User: The target is a gamma-glutamylcyclotransferase family protein from Methylococcaceae.

Target sequence: MSRTYKIFAYGSLINQNSLTRTVPEARNIMPVKTRGLKRVFNLASTYRYDEQHQAPVCVLNAEVTDPAHVMNGICFEMDEQSLDRLLARESGYDFCPITAFGYYDETEIINAYYFKARDFEPYRYLSSSKAQAHYLNLCLSGCSVFGQPFMDDFISSTSFWDIDQDGQKAIWQEHF

Starting minibinder: MKLSKKFQRELQEMMDVIKNGVDENGNELEEMLIEQRKDSKGRKSYKLTFRFSDGKVIEIKDD

Folding the sequences together gives this model.
């Protein structure tokens, strides 16, 4: 058996169906949290596309931030072959070390890795977009299997690049 | 920053809907939208919107 790597996932891979589709060999999925990373909508997808708006879907990325900032997600294990396949696909990401902690037991320390997008122009969350809403739905439905406190933490630890820049961009969108 | 108690309670009532993809009457959950607002003091507030196959819309807001 090849080496095993522990991966911290903070976005759509929290959804176990999405995880299985992407990493069929993923195992030992567990809820965790990290310090010093923020979850941020700031990245244009390379393949998720909103035909209605003729624009890429905005997807989640992780950025280094205040060491006191807590972000939840999952850890899972994969073998080296699966990791090599992911790294070949994800050429626009850095593979970065991070210490994670058990969501329910902080004495459980996990030395993991996460993907951080590099060399990109910050991108806005799409308003009134079904494709954008679908991406969010994947994330939130994925969180639901870990319980309400986990979903609350996901929502409250997620940032939007454009709102962080503008400071008061509260947008009430018209419903469909 | 923590979500308001009202928001948390209303979200708790929606957990089965989110998990199962249907409401209590069998209508499918078609969309979820999240909107975030940040005031001049850096305080964040959230709105989560659920749209169902029968046209029902449920909103959960801070405040």

Expert: All the structures and binding effects discussed here are predicted by computation, and none is measured in a laboratory.

User: The binder's Gln8, in the first helix, rests against the target's Asp152. What does Gln8Leu do?

Expert: Predicted binding is weaker, and the mutant has no reliable placement on the target. Leucine cannot hydrogen-bond through its side chain, so it probably makes a poorer neighbor for a charged aspartate.

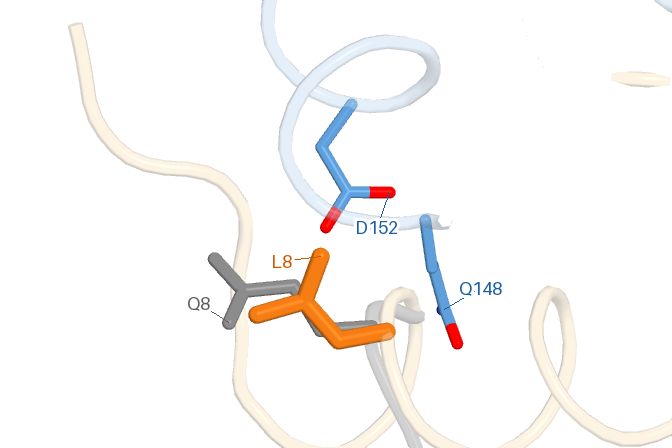
Gln8Leu near Gln148 and Asp152, with the old side chain in gray, the new one in orange and target residues in blue. These views use one predicted model apiece and draw its polar contacts as dashes; some don't hold up in repeat predictions, and the text doesn't count them.

User: What about Gln36Ala with Tyr46Phe? The binder's Gln36, in the first strand, grazes the target's Thr158. Tyr46, in the second, packs against the target's Ile155 and Ser156 and hydrogen-bonds to the Ser156 backbone.

Expert: The calculation disfavors the pair and leaves the binding geometry uncertain. Phenylalanine lacks tyrosine's hydroxyl, so losing that hydrogen bond is a plausible cause, though the shortening of Gln36 may also contribute.

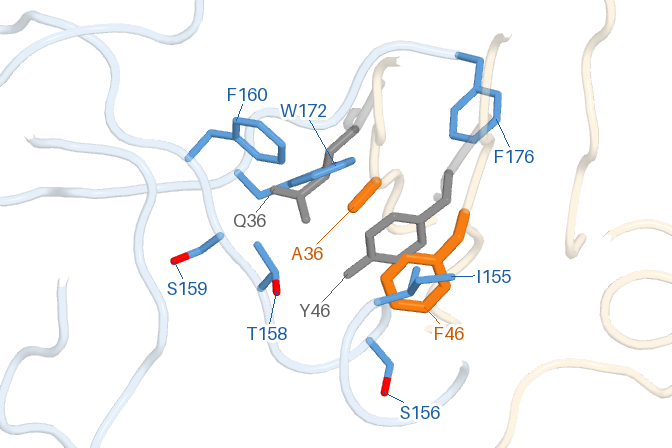
Gln36Ala and Tyr46Phe, with target residues including Ile155, Ser156 and Thr158.

User: The binder's helical Ile18 lies against the target's Leu140 and Ser141, and its first-strand Met32 against Asn137 and Leu140. How do Ile18Asn and Met32Tyr fare together?

Expert: This mutant is far inferior by the score, with no dependable pose. Asparagine brings a polar amide to a hydrophobic contact, while tyrosine may be too bulky for the neighboring space. Either could be responsible.

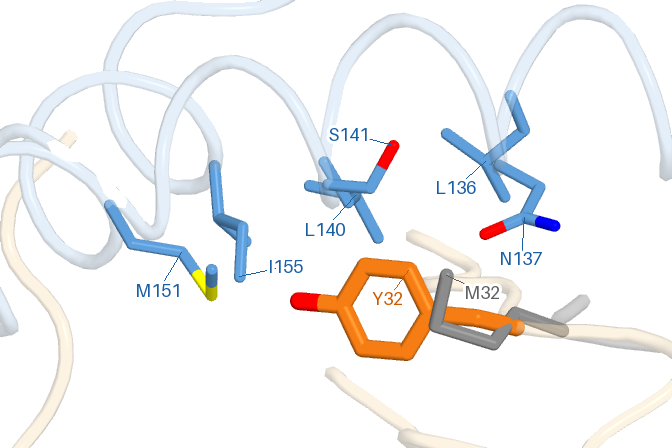
Met32Tyr near the target's Asn137 and Leu140, with the mutant laid onto the earlier design's pose.

User: Ile34, in the binder's first strand, contacts the target's Leu136, Ile155 and Phe160. What happens with Ile34Val?

Expert: Predicted binding weakens, and where the binder sits becomes unclear. Valine keeps the branched shape but is one carbon shorter, so it may fit this hydrophobic patch less snugly.

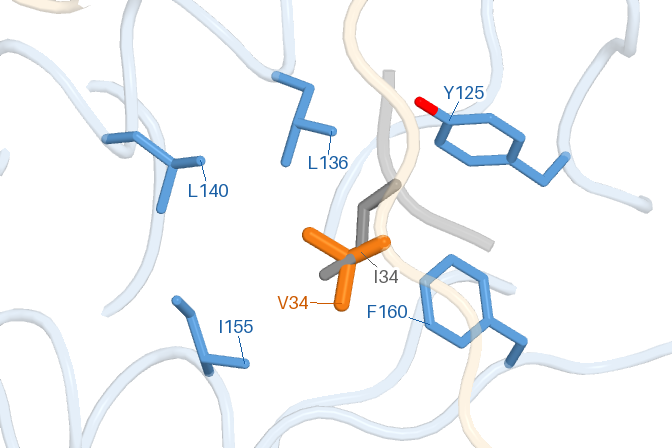
Ile34Val, with target residues including Leu136, Ile155 and Phe160.

User: Next is Leu3His with Arg51Phe. The binder's Leu3, in a loop, leans on the target's Asp152 and Ile155, while Arg51, in the second strand, has no lasting target contact.

Expert: The pair is strongly disfavored by the calculation, and no trustworthy arrangement emerges. Histidine is more polar than leucine and may suit Ile155 poorly. Swapping a charge for an aromatic ring at 51 could also disturb the binder itself, and the two effects cannot be separated.

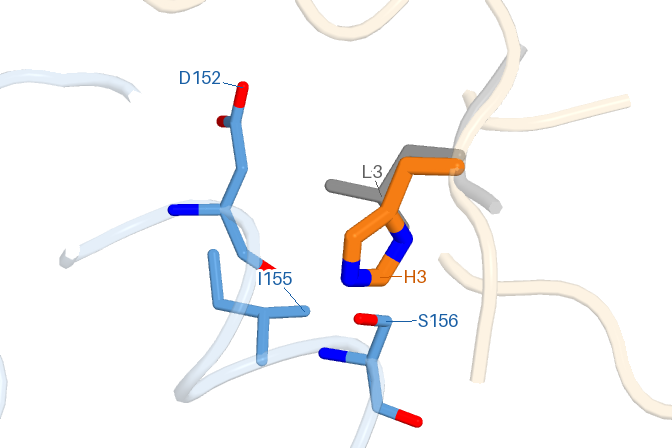
Leu3His near the target's Asp152, Ile155 and Ser156, with the mutant laid onto the earlier design's pose.

User: Glu59, in the binder's third strand, makes no consistent contact with the target. Does Glu59Leu matter?

Expert: It is inferior by the score. Leu59 does not engage the target either, but the binder's Glu35 loses its contact with the target's Trp172. The effect is presumably indirect, and the contacts do not reveal its route.

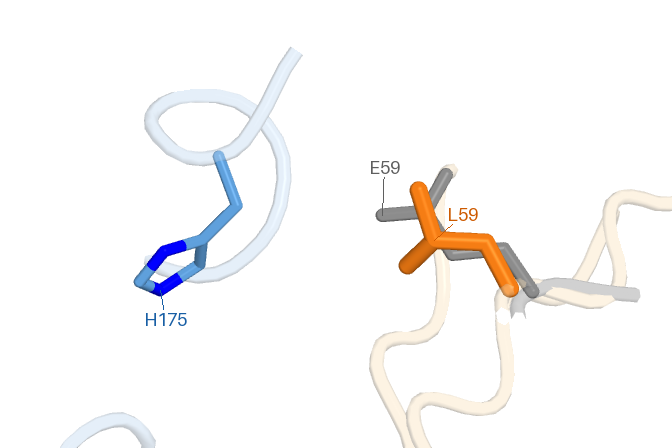
Glu59Leu, shown with the target's His175.

User: What does Met32Thr do on its own, where methionine lies against the target's Asn137 and Leu140?

Expert: Predicted binding is about the same, so the starting sequence remains the best design so far. Thr32 touches and hydrogen-bonds to Asn137 but no longer packs against Leu140. The binder's Glu31 gains contact with the target's Lys130, while its Ile34 loses Ile155. The gains appear to offset the lost hydrophobic packing.

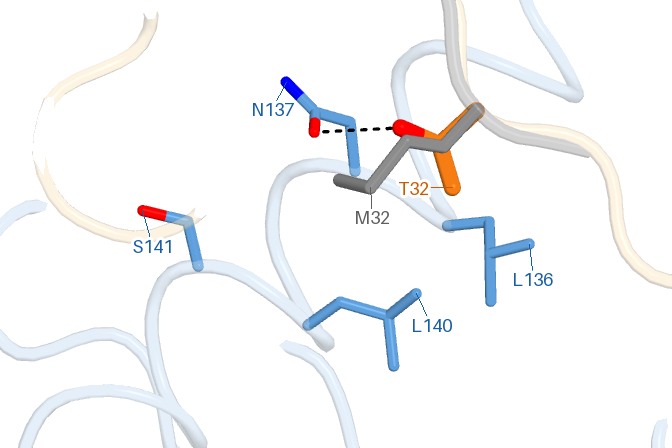
Met32Thr beside the target's Leu136, Asn137, Leu140 and Ser141.

User: And Met32Gly, at that same contact with Asn137 and Leu140?

Expert: The calculation disfavors it and cannot place the binder with confidence. Glycine offers neither methionine's packing nor threonine's hydroxyl, and its flexibility may loosen the strand.

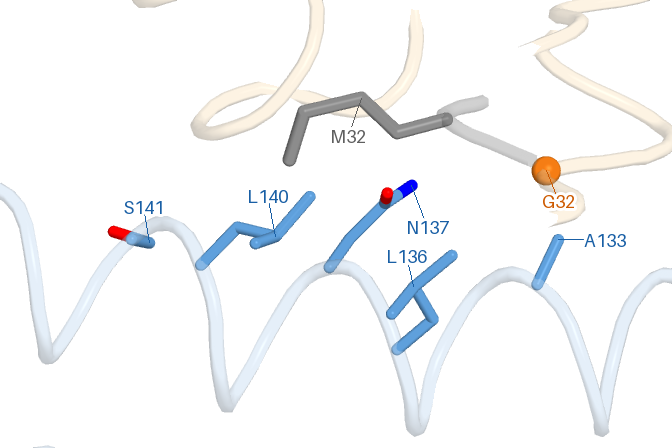
Met32Gly, with target residues including Ala133, Asn137 and Leu140.

User: Suppose Met32Leu is combined with Lys47Arg. Met32 has those same partners, and Lys47, in the binder's second strand, rests on the target's Trp172.

Expert: Predicted binding is stronger, making this the best design so far, and both substitutions carry forward. Leu32 packs against the target's Ala133, Leu136 and Asn137, and its backbone hydrogen-bonds to the target's Tyr125. Arg47 only brushes the target's His175 and Phe176. The contacts suggest that leucine seats the strand well against the target helix, but neither substitution is isolated, so the credit belongs to the pair.

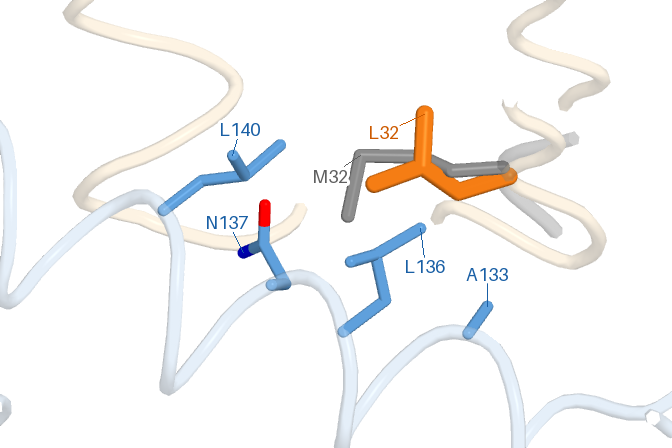
Met32Leu near the target's Ala133, Leu136, Asn137 and Leu140, with the old binder laid onto the new pose.

User: In that design, the binder's helical Lys19 just reaches the target's Ser141 and Ser144. What about Lys19Ala?

Expert: The mutant is inferior by the score, although Ala19 still skims both serines. Elsewhere, the binder's Leu3 gains contact with the target's Ser156, and Gln36 gains Phe160 and a hydrogen bond to the Thr158 backbone. Meanwhile, the binder's Gln8 and Glu30 lose hydrogen bonds to the target's Asp152 and Ser129, respectively, and Leu29 comes off Ala133. This suggests an unhelpful shift of the whole binder, which the local contacts do not explain.

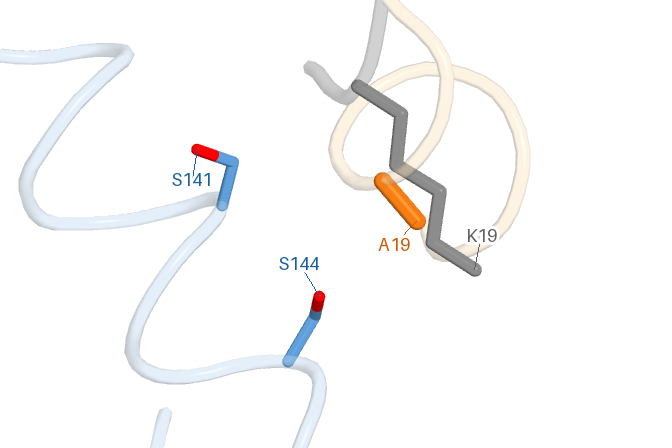
Lys19Ala beside the target's Ser141 and Ser144.

User: Met1, at the binder's N-terminus, lightly touches the target's Asp153 and Ser156. How does Met1Phe compare?

Expert: Predicted binding is much weaker. Yet Phe1 and the binder's Leu3 both pack against Ser156, and its Arg37 gains contact with the target's Gln173. These additions do not account for the decline, and they show that more contact need not mean a better prediction.

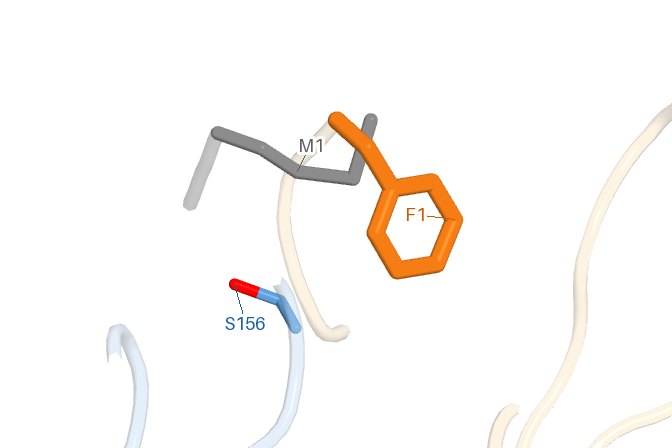
Met1Phe next to the target's Ser156.

User: Glu35, in the binder's first strand, now makes only glancing contact with the target's Ile171 and His175. What does Glu35Gln do?

Expert: The calculation favors it, and Gln35 is kept in the best design so far. It packs against the target's Trp172, although the backbone hydrogen bond between the binder's Glu30 and the target's Ser129 disappears. Glutamine has nearly the same shape without the negative charge, which probably makes it easier to lay against an aromatic ring.

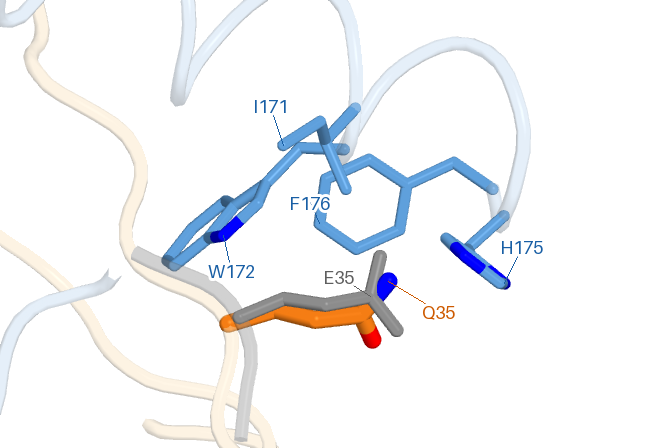
Glu35Gln among the target's Ile171, Trp172, His175 and Phe176.

User: The binder's Ile34 still sits against the target's Leu136, Ile155 and Phe160. What happens with Ile34Ser?

Expert: By the score, it is far inferior. Ser34 retains only Phe160, and a new hydrogen bond from the binder's Gln36 to the target's Thr158 backbone does not compensate. A small polar side chain likely leaves this hydrophobic patch poorly covered.

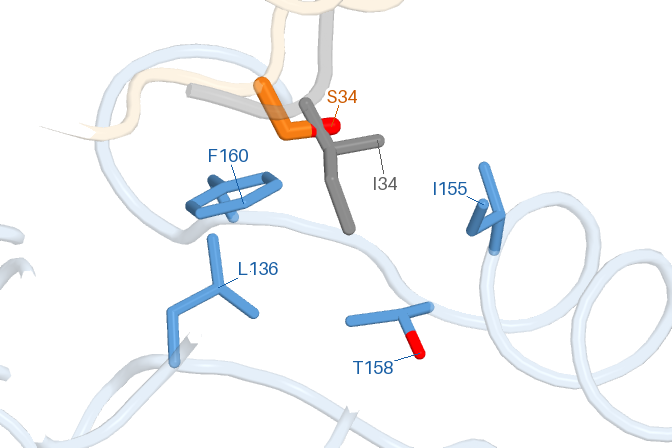
Ile34Ser with the target's Leu136, Ile155, Thr158 and Phe160.

User: Leu29, in a binder loop, packs against the target's Ala133 and Asn137, and its backbone hydrogen-bonds to His134. What about Leu29Gly?

Expert: Predicted binding is far weaker. Gly29 holds no stable contact, so even the backbone hydrogen bond is gone. The leucine side chain probably anchors the loop in a position where that bond can form.

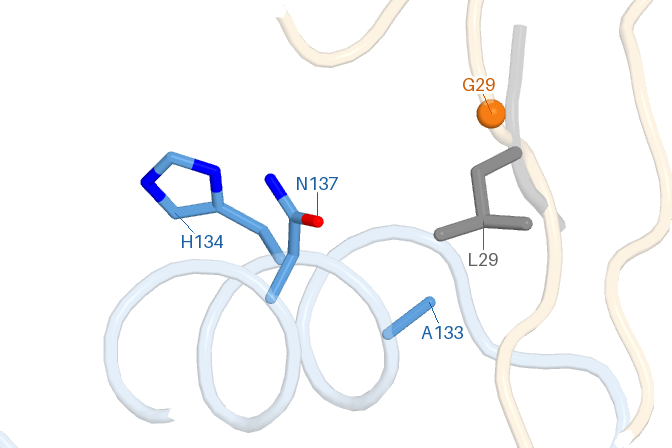
Leu29Gly near the target's Ala133, His134 and Asn137.

User: How does Ile34Pro fare, replacing the isoleucine that contacts the target's Leu136, Ile155 and Phe160?

Expert: It is superior by the score and joins the best design so far. Pro34 keeps Leu136 and Phe160 and trades Ile155 for the target's Tyr125. The binder's Leu3 gains the target's Ser156, while Gln8 exchanges its hydrogen bond to Asp152 for one from its backbone to Gln148. Proline often disrupts strands, but here its nonpolar ring may nestle against the two aromatic residues. Since the similarly sized valine is disfavored in the starting design, shape or backbone rigidity probably matters more than size.

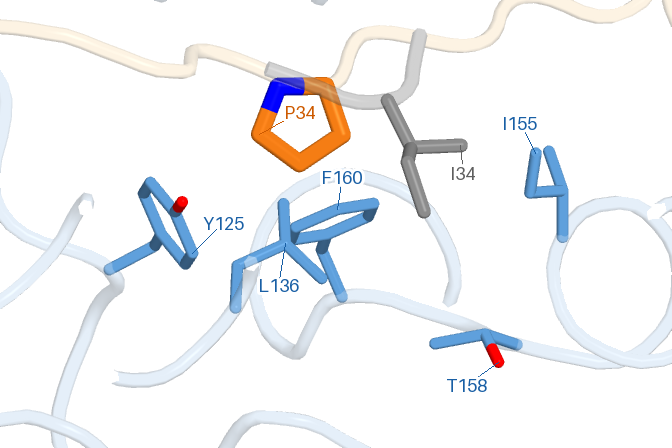
Ile34Pro, with target residues including Tyr125, Leu136 and Phe160.

User: The binder's Glu59 still has no regular partner on the target. What does Glu59Asp do?

Expert: Predicted binding is essentially unchanged, and Glu59 stays. Asp59 also makes no persistent contact, while the binder's Arg37 and Arg47 lose their packing against the target's Trp172. Aspartate preserves the charge that leucine removes, which may be why it is better tolerated.

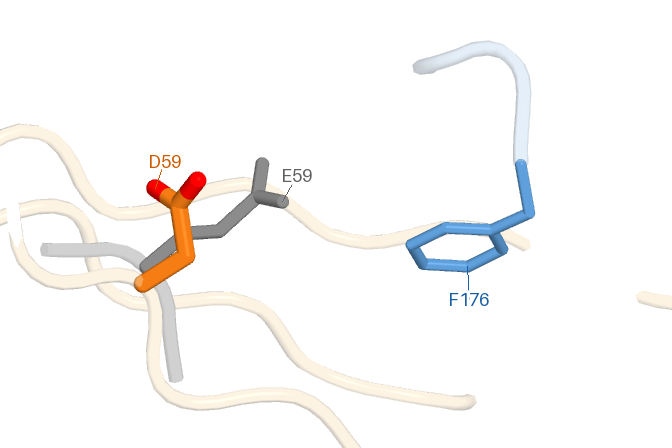
Glu59Asp, shown with the target's Phe176.

User: Which design is best overall?

Expert: The one carrying Met32Leu, Ile34Pro, Glu35Gln and Lys47Arg. Its predicted binding is far stronger than that of the starting design, and its interface is modelled with confidence.

Final sequence: MKLSKKFQRELQEMMDVIKNGVDENGNELEELLPQQRKDSKGRKSYRLTFRFSDGKVIEIKDD

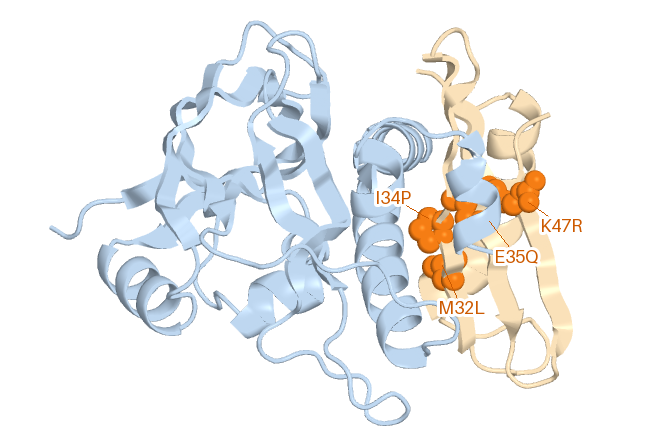
The whole final complex, with the target in pale blue, the binder in pale orange and the side chains that differ from the start as orange spheres.

User: What does this target want from a binder?

Expert: The predictions favor well-fitted nonpolar side chains along the binder's first strand and the loop before it. Leu29 and Leu32 meet the target helix around Asn137, and Pro34 sits against the target's Tyr125, Leu136 and Phe160. Neutral glutamine is preferred over glutamate at 35, where it joins the binder's Arg37 and Arg47 around the target's Trp172.

The binder's Leu3, Leu11, Met15 and Ile18 extend the hydrophobic face over the target's Leu140, Met151 and Ile155, and Tyr46 hydrogen-bonds to the target's Ser156 backbone. These look worth keeping, though none is tested alone. At the edges, the calculation prefers Met1 to phenylalanine, Gln8 to leucine and Lys19 to alanine, along with an acidic residue at 59.

The predictions argue against glycine at 29 or 32, serine or valine at 34, and adding hydrophobic side chains at the margins of the interface.